The target is an excisionase family DNA binding protein from Acidobacteriaceae, possibly a single domain of it.

Target sequence: MNLSEREAFVTAQEAAAFLRCSPITVKRLAREGKIPAHFITNGVRKRWRFLISELADRMQAEVSLKASSAPLTQGGSGK

Starting antibody Fv, with heavy and light chains each numbered sequentially: VH: EVQLVESGAEVKKPGSSVKVSCMASGGTFINLNASWVRQAPGQGLEWMGGIISVFGIENYAQKFQGRVTITADASTSTVYMELSSLRSEDTAVYYCARDQFLVQGGTFRYFMDVWGQGTTVTVSS VL: QSALTQPASLSGSPGQSITISCSGSSSDDGYGYYVSWYQQHPGKAPKLIIYDDSKRPSGVSDRLSGSKSGTTASLTISGLQAEDEADYYCSSYDGTDNFVFGGGTKLTVL

All complexes described here are models, and the binding outcomes are predicted from them rather than measured.

The first candidate carries heavy F101I, and its predicted verdict is neutral. In the incumbent, the best design so far, this CDR-H3 phenylalanine rests against target A56, M59 and Q60. With isoleucine the pose shifts, and the side chain meets target F18 and M59 instead. One hydrophobic fit seems to substitute for another, and the incumbent stays.

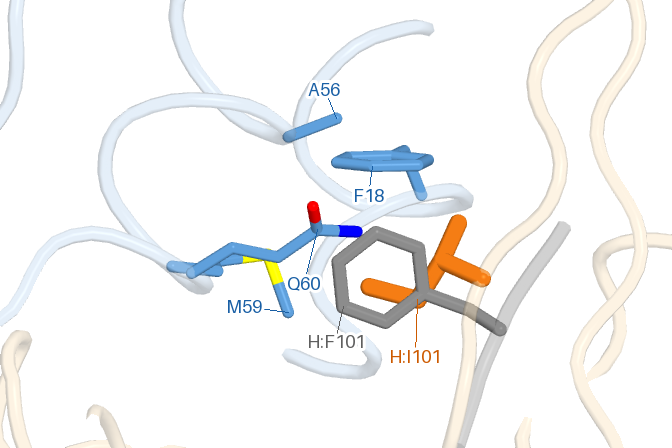
Heavy F101I with target F18, A56, M59 and Q60, drawn with the old side chain gray, the new one orange and the target's residues blue. Throughout, dashed lines are the polar contacts of just the one model drawn; only those that persist from model to model count as bonds in the text.

If the binder is given heavy Y110N, it is predicted to bind the target far worse. The CDR-H3 tyrosine hydrogen bonds to the backbone of target F18 and lies against target R20, whereas the candidate cannot be placed with confidence. Asparagine can form hydrogen bonds too, but probably lacks the reach and the broad ring needed for both jobs. The tyrosine is kept.

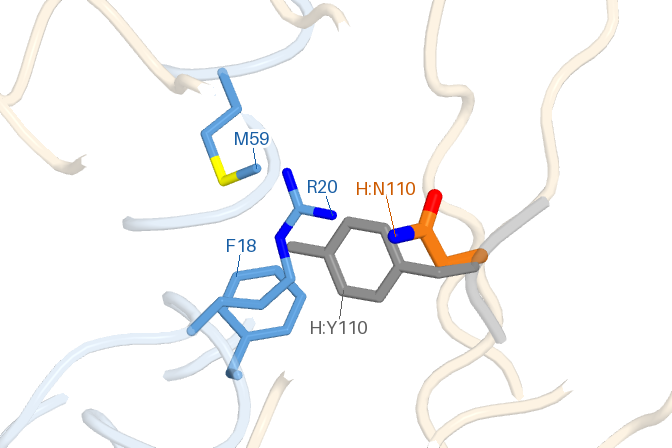
Heavy Y110N laid onto the earlier pose, with target F18, R20 and M59.

The predicted affinity of the heavy D99A candidate comes out far behind the incumbent's. This CDR-H3 aspartate forms a salt bridge with target R20, and with alanine no reliable pose emerges. A methyl group offers nothing to a positive charge, so the arginine is presumably left without its partner. The aspartate remains.

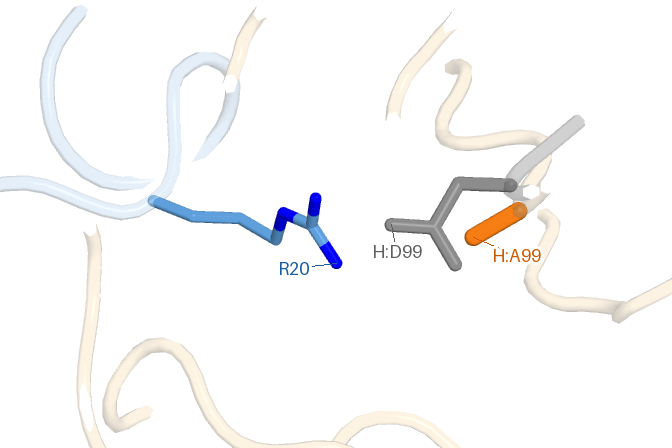
Heavy D99A laid onto the earlier pose, with target R20.

For light Y31M, the computed verdict is neutral. The tyrosine in CDR-L1 leans on target A17, while methionine makes no lasting contact. That small patch of packing appears dispensable, but removing it brings no benefit, so the incumbent is unchanged.

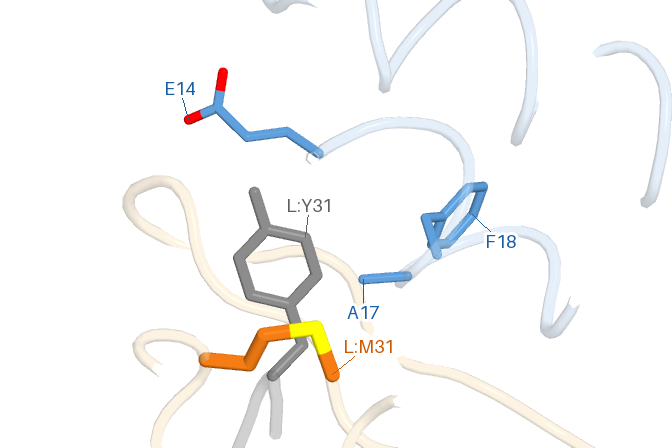
Light Y31M with target E14, A17 and F18.

Given heavy G106P, the binder is expected to bind better. Glycine at this CDR-H3 position has no consistent contact, and proline just grazes target V10 and I52. Such faint contact explains little by itself. Proline also restricts the backbone, so it may help hold the loop in a shape that suits the target. This candidate becomes the incumbent.

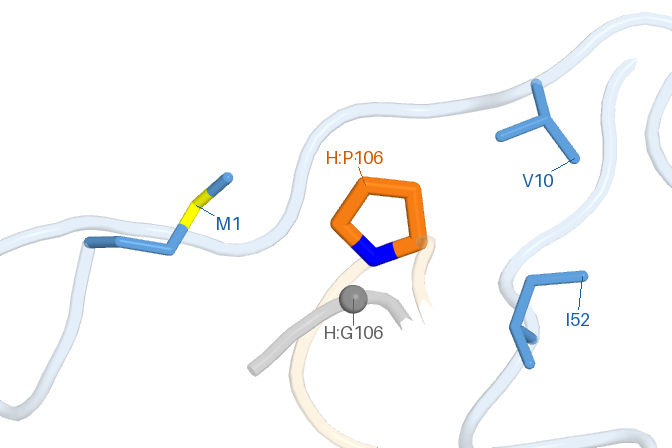
Heavy G106P with target M1, V10 and I52.

With heavy T28S, F55K and Y110H together, predicted affinity falls far behind the incumbent's. No dependable pose is found. In the incumbent, heavy T28 in CDR-H1 only brushes target E62, but heavy F55 in CDR-H2 nestles among target L19, I35, P36, R58 and M59. Lysine would bring a positive charge into that largely hydrophobic patch, beside an arginine. Histidine at heavy 110 may also be too short to keep the bond to target F18. Either could account for the loss, and all three replacements are dropped.

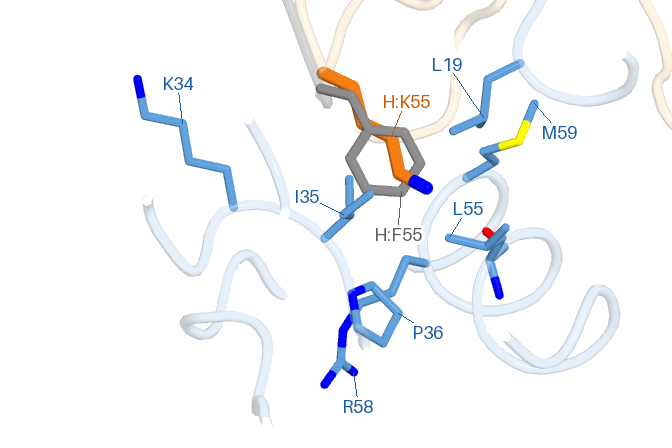
Heavy F55K laid onto the earlier pose, with target L19, K34, I35, P36, L55, R58 and M59.

The next candidate is light T96E, and the predicted verdict is a large loss. The threonine in CDR-L3 has no stable contact with the target, yet the glutamate version yields no convincing pose. The contacts do not explain this, although an added charge might disturb the loop. The threonine stays.

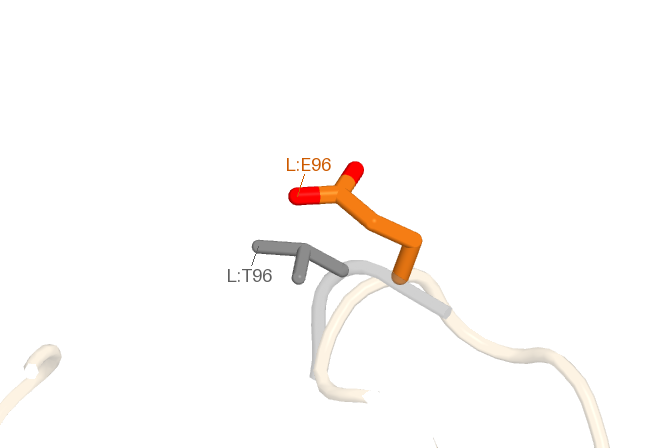
Light T96E laid onto the earlier pose, with no target residue near enough to draw.

If light F99M is introduced, the binder is expected to bind worse. Both side chains at this CDR-L3 position only skim target R20, so the contacts give no clear reason. The rigid ring may support the surrounding loops better than a flexible methionine does. The incumbent holds.

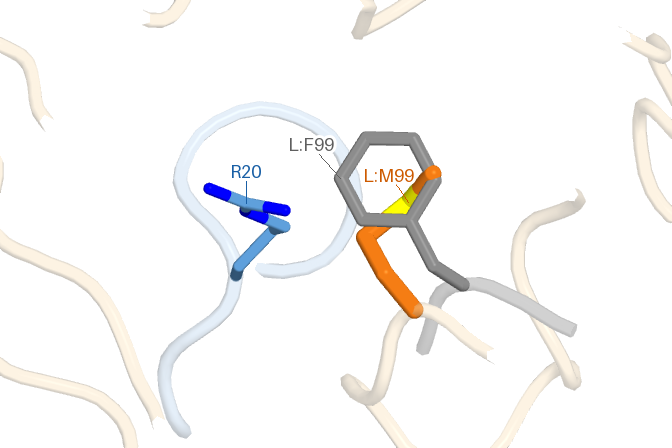
Light F99M with target R20.

Set against the incumbent, the modelled affinity of the candidate with heavy G27L, F55H and F108L comes out far behind. Its placement on the target is uncertain. Heavy G27 in CDR-H1 has no regular contact to lose, but both phenylalanines do. Histidine keeps a ring at heavy 55, though a smaller and more polar one for the patch around target L19, I35 and M59. Leucine removes the CDR-H3 ring that covers target A17 and F18. Poorer hydrophobic packing is a plausible cause, but no single replacement can be blamed, and none is kept.

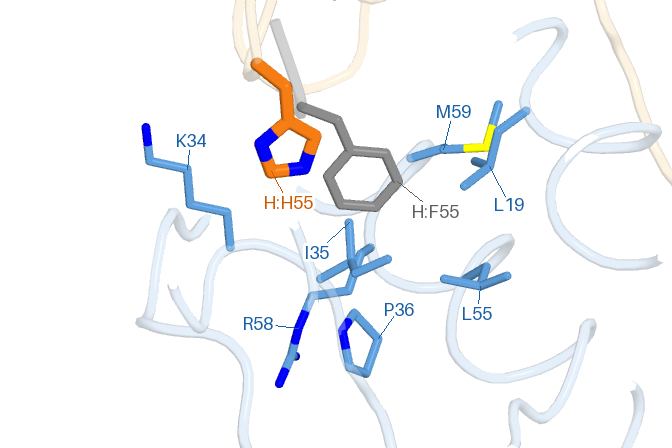
Heavy F55H laid onto the earlier pose, with target L19, K34, I35, P36, L55, R58 and M59.

Heavy V54D draws a predicted verdict of a large loss. The valine in CDR-H2 sits against target M59, and the aspartate candidate finds no trustworthy pose. Pressing a carboxylate against methionine probably costs it water without supplying a polar partner in return. The valine is retained.

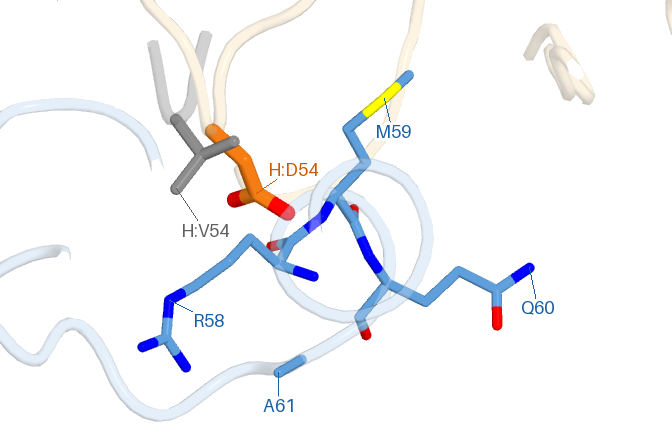
Heavy V54D laid onto the earlier pose, with target R58, M59, Q60 and A61.

A binder given heavy T28N, L32F and Y110E is predicted to bind far worse. Again the model cannot settle on a complex. Of the CDR-H1 residues replaced, heavy T28 scarcely reaches target E62 and heavy L32 has no persistent contact. Glutamate at heavy 110 could in principle pair with target R20, but it gives up the ring that packs against target F18 and R20. The result fits a need for tyrosine there, though the other replacements may contribute. The incumbent stands.

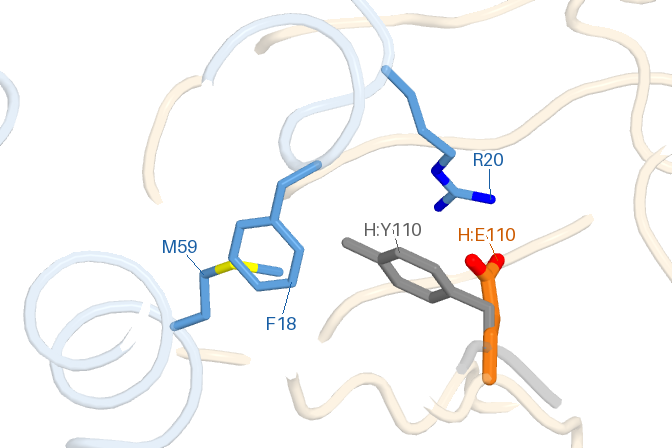
Heavy Y110E laid onto the earlier pose, with target F18, R20 and M59.

The predicted affinity of the light D94T candidate comes out ahead of the incumbent's. Neither residue at this CDR-L3 position keeps contact with the target. Elsewhere, however, heavy N59 in CDR-H2 gains a hydrogen bond to the backbone of target R20. The benefit therefore looks indirect, perhaps a small resettling of the loops once the charge is gone. This candidate is the new incumbent.

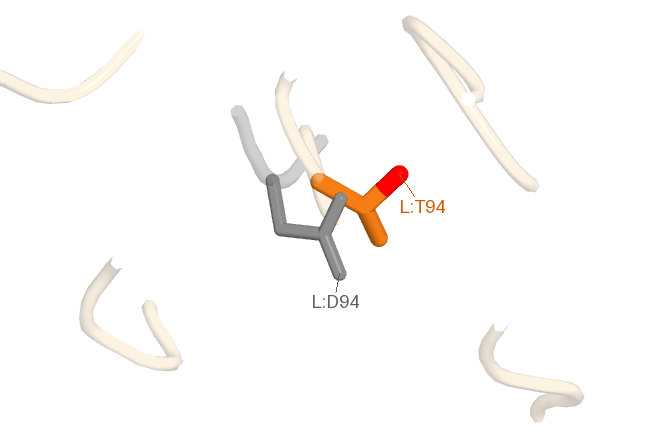
Light D94T, with no target residue near enough to draw.

On light N98G, the computed verdict is neutral. The CDR-L3 asparagine lies against target R20 and glycine gives up that contact, while heavy I30 begins to pack against target E62. The two changes may offset each other, or both may matter little. The incumbent keeps its place.

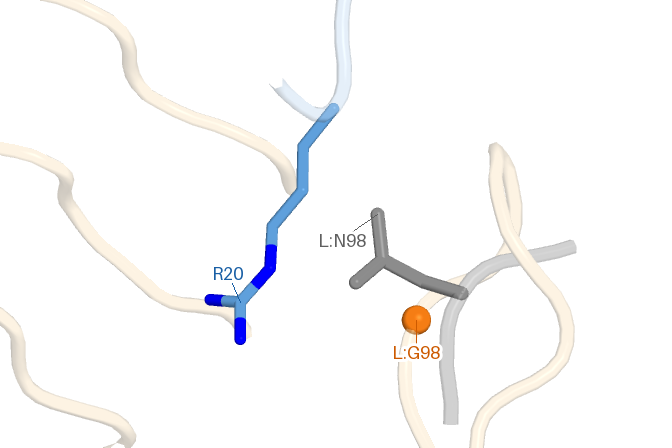
Light N98G with target R20.

If the binder receives heavy N59D, P106S and F108Y, it is predicted to bind worse. Aspartate at heavy 59 still lies against target R20 but loses the hydrogen bond to its backbone. Serine at heavy 106 still brushes target E7, V10 and I52, but no longer A8, and lacks proline's rigidity. Tyrosine at heavy 108 keeps target F18 and lets go of A17. These small losses may add up, though their shares cannot be separated. None of the replacements is carried forward.

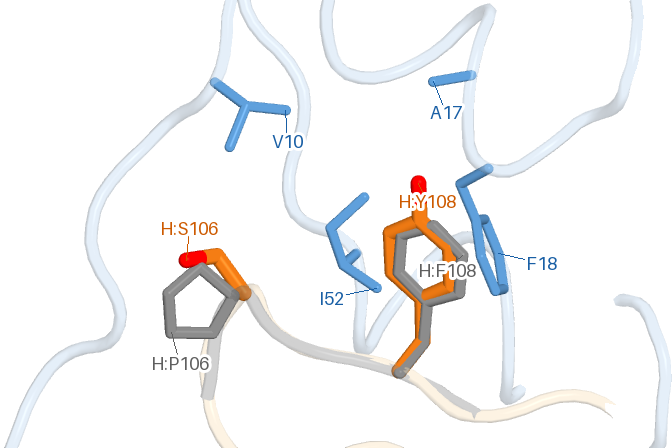
Heavy F108Y and P106S with target V10, A17, F18 and I52, the old binder laid onto the new pose.

With heavy N33V, heavy Q104R and light N98G, predicted affinity comes out ahead of the incumbent's. In CDR-H1, heavy 33 trades a hydrogen bond to the backbone of target M59 for packing against that residue. Heavy 104 in CDR-H3 has no steady contact before or after. Light G98 again gives up target R20, and heavy N59 loses its hydrogen bond to that arginine's backbone. Valine is a natural neighbor for methionine, and light N98G alone is neutral, which points toward the heavy replacements, but neither is tested by itself. All three enter the incumbent.

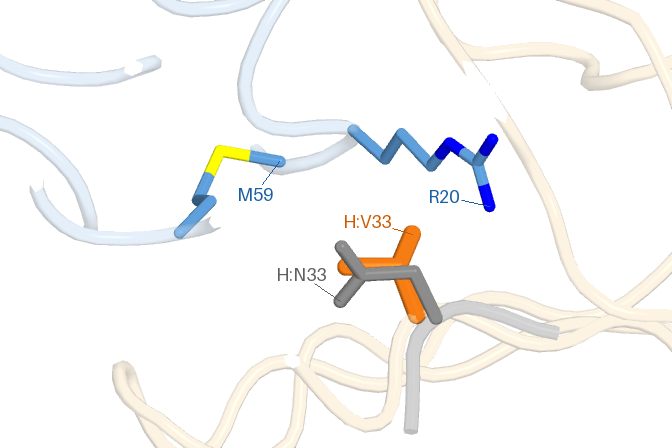
Heavy N33V with target R20 and M59.

That incumbent is the best design overall, carrying heavy N33V, Q104R and G106P with light D94T and N98G. It is predicted to bind far better than the starting antibody, and its modelled interface is of moderate confidence.

Final sequence: VH: EVQLVESGAEVKKPGSSVKVSCMASGGTFINLVASWVRQAPGQGLEWMGGIISVFGIENYAQKFQGRVTITADASTSTVYMELSSLRSEDTAVYYCARDQFLVRGPTFRYFMDVWGQGTTVTVSS VL: QSALTQPASLSGSPGQSITISCSGSSSDDGYGYYVSWYQQHPGKAPKLIIYDDSKRPSGVSDRLSGSKSGTTASLTISGLQAEDEADYYCSSYTGTDGFVFGGGTKLTVL

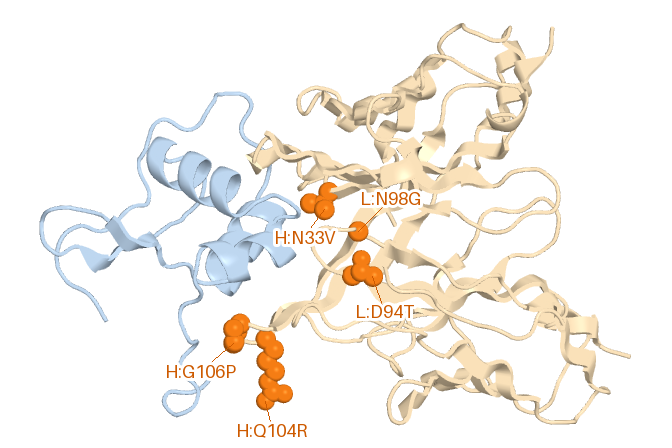
The whole final complex, with the target pale blue, the binder pale orange and the side chains that differ from the start as orange spheres.

The predictions favor a binder that pairs with target R20 and covers the hydrophobic surfaces around it. That means an acidic side chain at heavy 99 for the salt bridge, and tyrosine at heavy 110 to flank the arginine and hydrogen bond to the backbone of target F18. Light Y93 plays a similar part with the backbone of target A17, though it is never varied.

Around target L19, I35 and M59, the favored side chains are nonpolar: heavy V33, I52, V54, F55 and I57, with heavy N31 adding a hydrogen bond to the backbone of target M59. Heavy F101, V103 and F108 cover target F18, and isoleucine serves about as well at heavy 101. At the margins, the predictions prefer proline at heavy 106, threonine at light 94 and phenylalanine at light 99, while light 31 and 98 can give up their contacts.

They disfavor removing the charge at heavy 99, replacing the tyrosine at heavy 110 with a shorter polar residue, and placing an acid at heavy 54 or light 96. Polar or charged residues at heavy 55 also look risky, although they appear only alongside other replacements.